# Single edits to a minibinder against a deoxyribonuclease

Deoxyribonuclease target sequence: MFVDSHCHLNFPELAADLPGILQRMEANQVTHALVVSVNMPEWPGLMELVRPHQNLWASVGVHPDYEDTPDPQPEELLRLAQDPKVVAIGETGLDYYRLSEPLDWQRERFRRHIRAARQAGLPLIIHTRNSAEDTVRILKEEGAEEVGGVMHCFTETWELAQAAMALNFHISLSGIVTFKNAAVVHEVARNMPLDRLLIETDSPFLAPVPYRGKLNDPAKVIHVAEKVADLKGLPVAQIAQASTENFFRLFSKIRR

Starting minibinder sequence: MTKEELEKKLEEIAKEVLKEFTKEIGEDYEDVKDPKMLAPYRDPDDNGELSQLFPFEKKLKGEPIRLYIKLQEKTAFLWYKNQKYDYKLNQ

In silico complex, binder last:
């Protein structure tokens, strides 16, 4: 059995085919998916999507790449996180690839999310792009190890993965691990311990081989598991078991 | 093709598609210019870069536009108000 730790099923290109996606998830034994918030305007629709489904769960938060959007204070995040379907604070973090300084607002947003997560007792979902050193620095400064979380769609070095795991974080691998040019991600996959592994699709993006060029969905997470198994020299069932156990341990508010 | 050249090409394609889309639905292209290429565009498939699905985002009158470009197939598709629009690309 498999779980998708990070997807955006509420995006219109996926929501329009939600019944078909759920059917494919069932066929592939993908039993759960975490639908991750990117901003507050779309969050109510995300919650409407997840509530009727026992196997869909949600986060609350504002993605670092959304600069011109409502930016909640920690108290608002904490209040929204009381919803039984909200199991994580995120997506949060730093993106220095698409945006240029001054980025103090992005860093302050990140700090606010960490504070909310600590108060709520919920794990963090972290986005990192060209921002690895500041990400680790801010996680340390804000005491994020108290609640931990996941480094989502991890594409950084093995050294950074070790630093994140030392702060009580899991490492999540996406469809990127199936790409031939992803040598840095392949090294992380080979070296990382199974008890820190999560897998994800980041749907609708990053469709794994052999689905390059198509919309991604959570049912395709099985191809991520297969590649990780190949890189580690382990049976796929062992990757599925470890990542599924880690998912429920990390997102402990989920009721199975 | 360099990553910068690819991104510039994709931005020009997105501009052409959005001009056609807004004309088709009776809207002003100025309201959707400069769509945001979404992270995570992180995998340059050096030998198959044209096989990727390249996402863009914009809003029109408070509703999201999700545009996807398929360079290899020379097509694009766009979602707006739960409706899909399909386009053929000029090289």
């Amino acid at each position: 059995m498999f779980v998708d730790s990070h997807c955006h099923l509420n995006f219109p290109e996926l929501a329009a085919d939600l019944p078909g996606i759920l059917q494919r998830m069932e066929a592939n034994q993908v039993t759960h998916a975490l639908v991750v918030s990117v901003n507050m305007p779309e969050w109510p629709g995300l919650m409407e999507l997840v509530r009727p489904h026992q196997n869909l769960w949600a986060s609350v938060g504002v993605h670092p790449d959304y600069e011109d959007t409502p930016d909640p204070q920690p108290e608002e995040l904490l209040r929204l996180a009381q919803d039984p379907k909200v199991v994580a604070i995120g997506e949060t973090g730093l993106d220095y690839y698409r945006l240029s300084e001054p980025l103090d607002w992005q860093r302050e947003r990140f700090r606010r999310h960490i504070r909310a997560a600590r108060q709520a007792g919920l794990p963090l979902i972290i986005h990192t792009r060209n921002s690895a050193e500041d990400t680790v620095r801010i996680l340390k400064e804000e005491g994020a190890e108290e609640v931990g979380g996941v480094m989502h769609c991890f594409t950084e070095t093995w050294e950074l993965a070790q630093a994140a795991m030392a702060l009580n974080f899991h490492i999540s691998l996406s469809g990127i691990v199936t790409f031939k040019n992803a040598a840095v991600v392949h090294e992380v996959a080979r070296n990382m311990p199974l008890d820190r592994l999560l897998i994800e699709t980041d749907s609708p993006f990053l469709a794994p081989v052999p689905y390059r060029g198509k919309l991604n969905d959570p049912a395709k997470v099985i191809h991520v598991a297969e590649k990780v198994a190949d890189l580690k020299g382990l049976p796929v069932a062992q990757i599925a078991q470890a990542s599924t156990e880690n998912f429920f341990r990390l997102f402990s508010k989920i009721r199975r | 093709m360099t990553k910068e050249e690819l991104e510039k090409k994709l931005e020009e394609i997105a501009k052409e598609v959005l001009k056609e889309f807004t004309k088709e639905i009776g809207e002003d292209y100025e309201d959707v210019k400069d769509p945001k290429m979404l992270a995570p565009y992180r995998d340059p498939d050096d030998n198959g870069e044209l096989s990727q699905l390249f996402p863009f985002e914009k809003k029109l009158k408070g509703e999201p536009i999700r545009l996807y470009i398929k360079l290899q197939e020379k097509t694009a598709f766009l979602w707006y108000k739960n409706q899909k629009y399909d386009y053929k690309l000029n090289q």

All structures and outcomes here were computational predictions, not assay measurements.

## 1. Mutant L53V

The L53V mutant was predicted to bind the target far worse than the parent (the best design so far, here the starting one). In a binder loop, L53 had rested against target G213, K214 and L215, whereas the mutant could not be placed on the target with confidence. The shorter, β-branched valine probably could not fill the same space. L53 was retained.

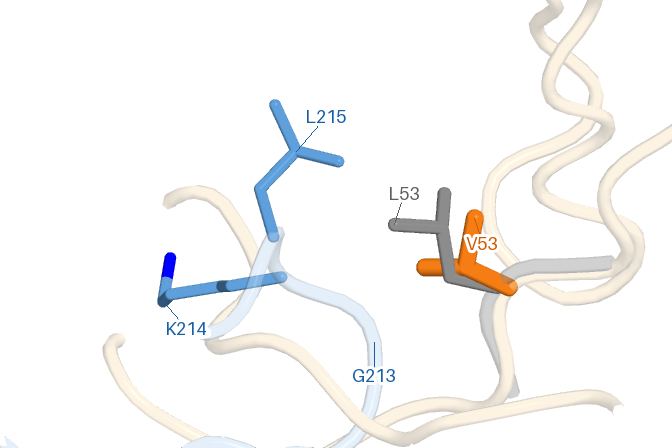
L53V laid onto the parent's pose beside target G213, K214 and L215, with the old side chain gray, the new one orange and target residues blue. Only one of the repeated predictions is pictured each time, with dashes for its possible hydrogen bonds; a bond that most other predictions lack is treated as absent in the text.

## 2. Mutant K70N

The binder with K70N was predicted to outbind the parent. On the binder's second strand, lysine had only grazed target G213, but asparagine hydrogen-bonded to its backbone. Binder Y68 also gained packing against target F205. A short, neutral amide may suit this stretch of backbone better than a long, charged side chain. The edit was carried forward.

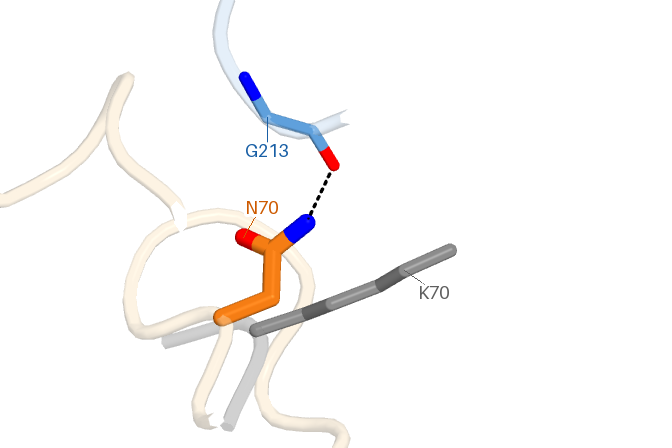
K70N beside target G213.

## 3. Mutant R42P

The predicted interface for R42P was better than the parent's. The binder's loop arginine had brushed target I176 and L206, and proline made no lasting contact. Binder Q52 gained a hydrogen bond to target R212, while binder K36 lost one to the backbone of target D65. Proline may have stiffened the loop or relieved repulsion, since R42 lay near target R129 in the starting design. This mutant became the parent.

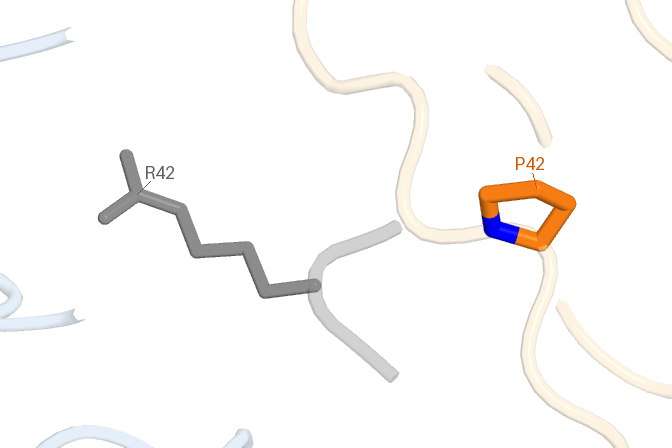
R42P, with the old binder laid onto the new pose and no target residue close enough to draw.

## 4. Mutant L53Q

L53Q greatly weakened predicted affinity for the target. Glutamine hydrogen-bonded to the backbone of target G213 and still lay against K214, but lacked leucine's packing with G213 and L215. The new polar bond apparently could not replace that nonpolar contact. Together with L53V, this suggested a need for both the reach and the hydrophobicity of leucine. The edit was discarded.

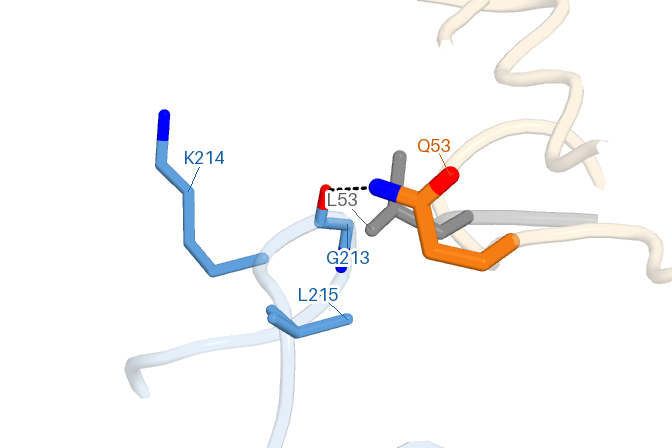
L53Q beside target G213, K214 and L215.

## 5. Mutant F77W

The F77W mutant was modelled as binding the target worse than the parent. From the binder's third strand, F77 had leaned on target L215, while tryptophan held no consistent contact. The larger ring may have fitted poorly beside that leucine, and F77 was kept.

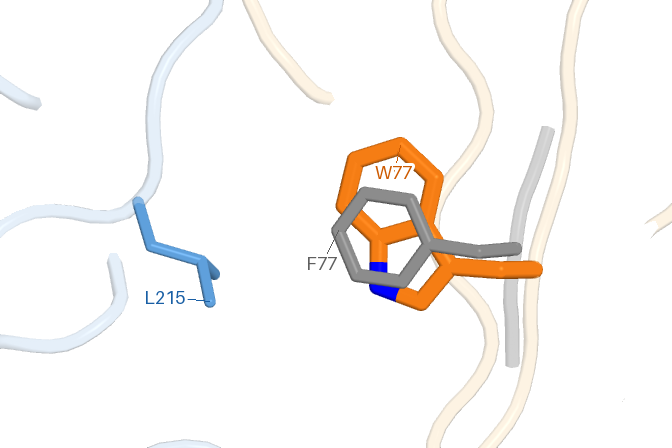
F77W beside target L215.

## 6. Mutant D43E

The binder with D43E roughly matched the parent in predicted binding. The binder's loop aspartate had packed against target F179 and N181 and hydrogen-bonded through its backbone to R212; the longer glutamate only skimmed N181 and R212. New hydrogen bonds from binder K59 to the target D68 backbone and from binder R66 to target Y66 may have compensated. The edit was not adopted.

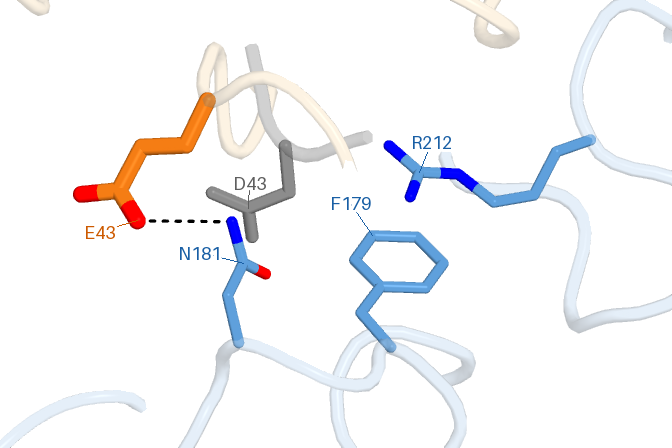
D43E with target F179, N181 and R212.

## 7. Mutant A39M

The computed interface for A39M was better than the parent's. Alanine in this binder loop had scarcely reached target R129, whereas methionine packed against target L206, plausibly because a long, flexible, nonpolar chain could span the gap. Binder K36 gained a hydrogen bond to the target Y97 backbone, and the binder L38 backbone gained one to target R129, although binder Q52 lost its bond to target R212. The edit was carried forward.

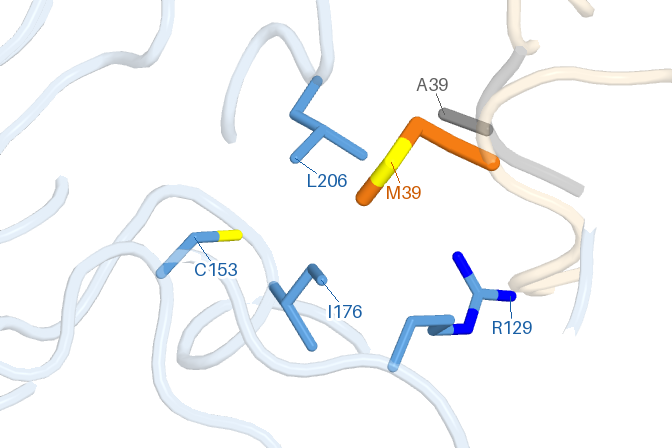
A39M among target R129, C153, I176 and L206.

## 8. Mutant F77Y

F77Y weakened predicted affinity. Like tryptophan, tyrosine lost the contact with target L215, suggesting that even an added hydroxyl was unwelcome at this nonpolar spot. Binder R66 also switched its salt bridge from target E42 to E13, and binder K36 lost its bond to target Y97. The parent was unchanged.

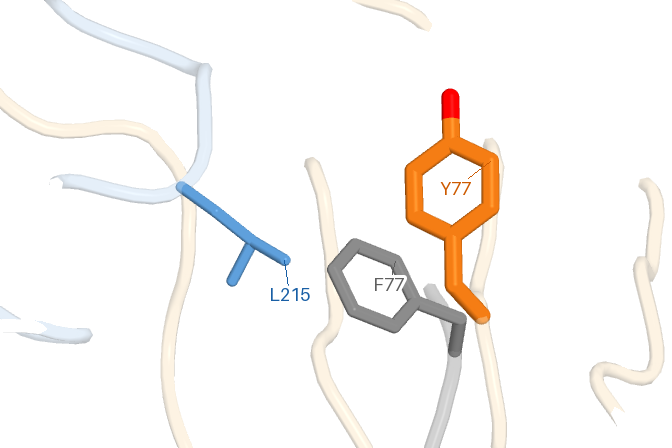
F77Y beside target L215.

## 9. Mutant Y41H

The Y41H mutant was predicted to bind worse than the parent. The binder's loop tyrosine had nestled against target T155, I176, F179 and A182; histidine met I176 and L206 instead. The binder shifted, and its L38 lost contacts with target R98 and R129. The smaller, more polar ring probably covered this largely hydrophobic patch less well. Y41 was retained.

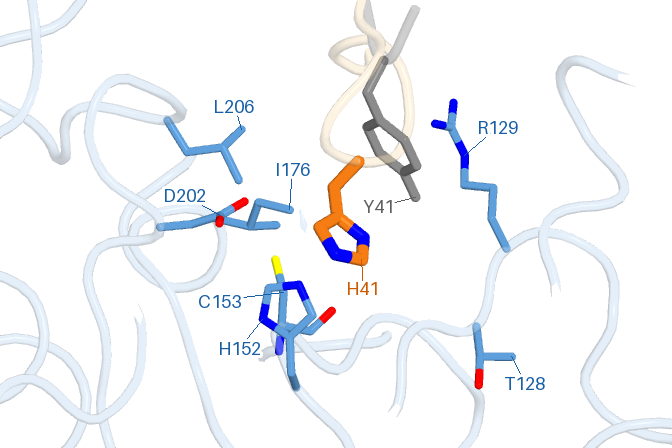
Y41H, with the old binder laid onto the new pose, among target residues including R129, I176 and L206.

## 10. Mutant S51V

The binder with S51V was computed to be about level with the parent. Binder S51, in a loop, had shared a main-chain hydrogen bond with target G213, while valine only brushed R212 and G213. Other contacts were traded: binder P40 lost packing with target R129, for example, as binder E57 gained it with target Y66. These changes may have cancelled out, and the edit was not kept.

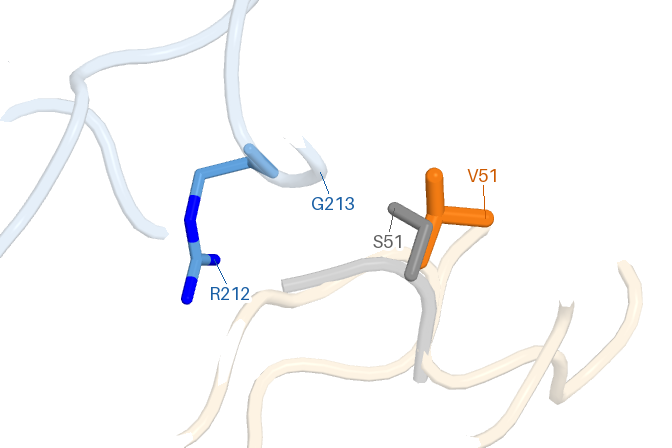
S51V beside target R212 and G213.

## 11. Mutant D45V

The predicted interface for D45V was worse than the parent's. The backbone of binder D45 had hydrogen-bonded to target K180, but valine made no stable contact. The pose moved, and binder L38 lost its contacts with target R98 and R129. Because the K180 bond came from the main chain, valine may have acted by reshaping the binder loop. The edit was discarded.

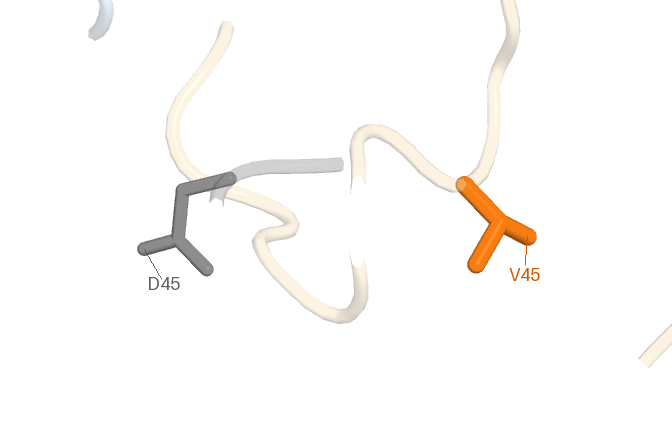
D45V, with the old binder laid onto the new pose and no target residue near enough to show.

## 12. Mutant R66W

R66W sharply weakened predicted affinity. On the binder's second strand, arginine had lain against target F11 and E13 and formed a salt bridge with E42. With tryptophan, no reliable pose emerged. A bulky, neutral ring cannot supply that charge pairing, which probably contributed to the loss. R66 was retained.

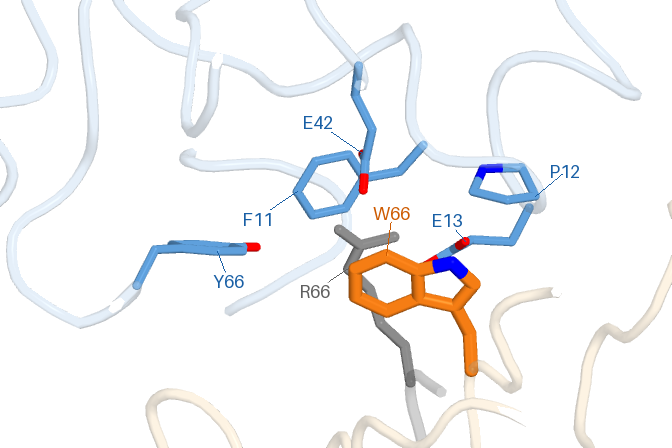
R66W with target F11, P12, E13, E42 and Y66.

## 13. Mutant Y41M

The Y41M mutant was predicted to bind far worse than the parent. Tyrosine's packing against target T155, I176, F179 and A182 disappeared, leaving methionine only a hydrogen bond from its backbone to target R129, and the binder shifted. Taken with Y41H, this suggested that the patch needed a broad aromatic ring, and that hydrophobicity alone was insufficient. The edit was dropped.

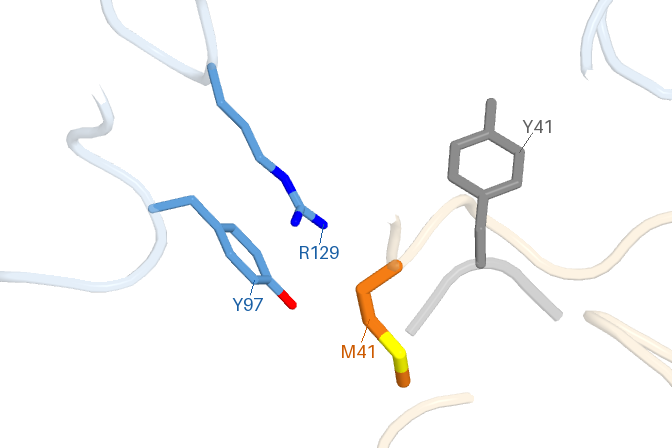
Y41M near target Y97 and R129, with the old binder laid onto the new pose.

## 14. Mutant L50F

The binder with L50F was predicted to outbind the parent. Neither residue at this binder loop position touched the target consistently, so direct contacts did not explain the gain. Elsewhere, binder D43 gained packing with target K180, and both D43 and the binder P44 backbone gained hydrogen bonds to target N181, while binder K36, L38 and K59 lost contacts. Phenylalanine may have helped indirectly by settling the loop. The edit was carried forward.

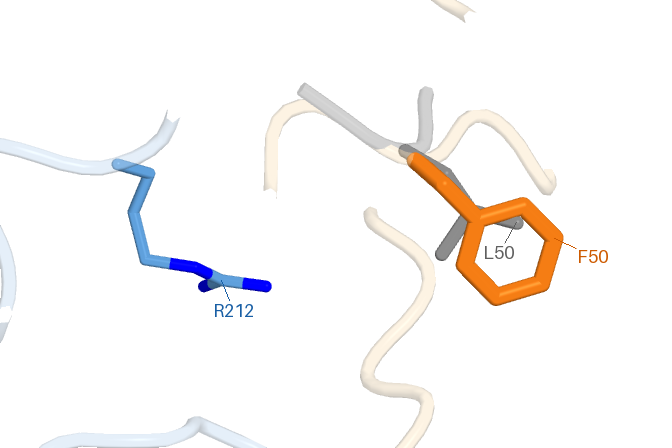
L50F near target R212.

## 15. Mutant E57M

The computed interface for E57M was about equal to the parent's. On the binder's first strand, glutamate had hydrogen-bonded to target Y66, and methionine packed against it instead. Tyrosine offers both a hydroxyl and a ring, which may explain why either partner served. The parent was kept.

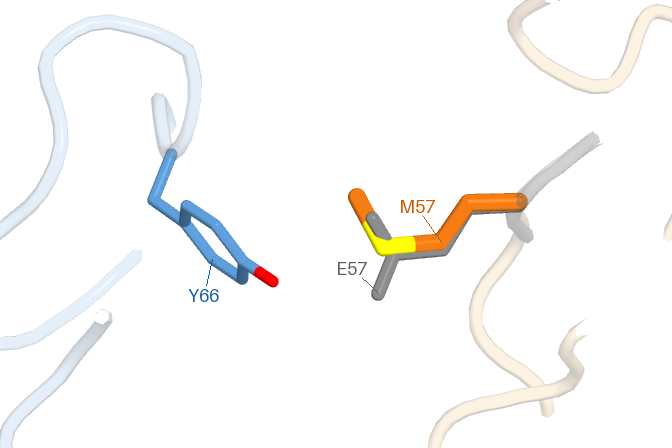
E57M beside target Y66.

## Final design

The best design combined K70N, R42P, A39M and L50F. It was predicted to bind far better than the starting minibinder, with a confidently modelled interface.

Final sequence: MTKEELEKKLEEIAKEVLKEFTKEIGEDYEDVKDPKMLMPYPDPDDNGEFSQLFPFEKKLKGEPIRLYINLQEKTAFLWYKNQKYDYKLNQ

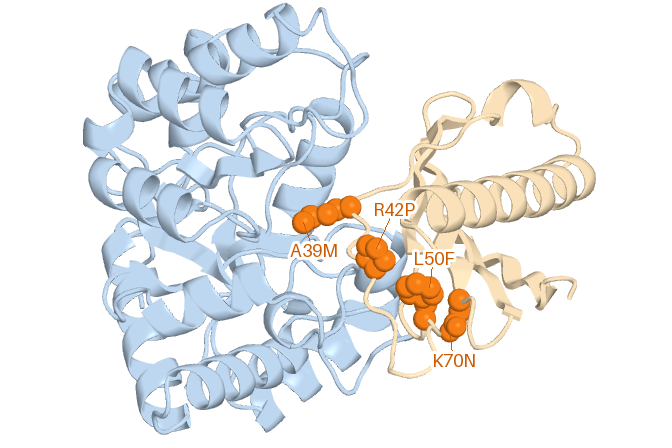
The whole final complex, with the target pale blue, the binder pale orange and side chains that differ from the start as orange spheres.

## What the predictions favored

The predictions favored leucine at binder position 53 against target G213, K214 and L215; tyrosine at 41 against target T155, I176, F179 and A182; and arginine at 66 pairing with target E42. Replacements at these positions caused the largest losses. Phenylalanine at binder position 77 was also preferred beside target L215, as was aspartate over valine at 45.

Around these anchors, the favored binder carried a short amide at 70, proline at 42, a long nonpolar chain at 39 and phenylalanine at 50. Their benefit may have been partly indirect, since the contacts first made by N70 and M39 were not evident in the final complex. Binder positions 43, 51 and 57 each tolerated the one alternative tried.

The changes to avoid in the binder were a shorter or polar side chain at 53, a smaller or nonaromatic one at 41, a bulky neutral one at 66, an enlarged or hydroxylated ring at 77, and valine at 45.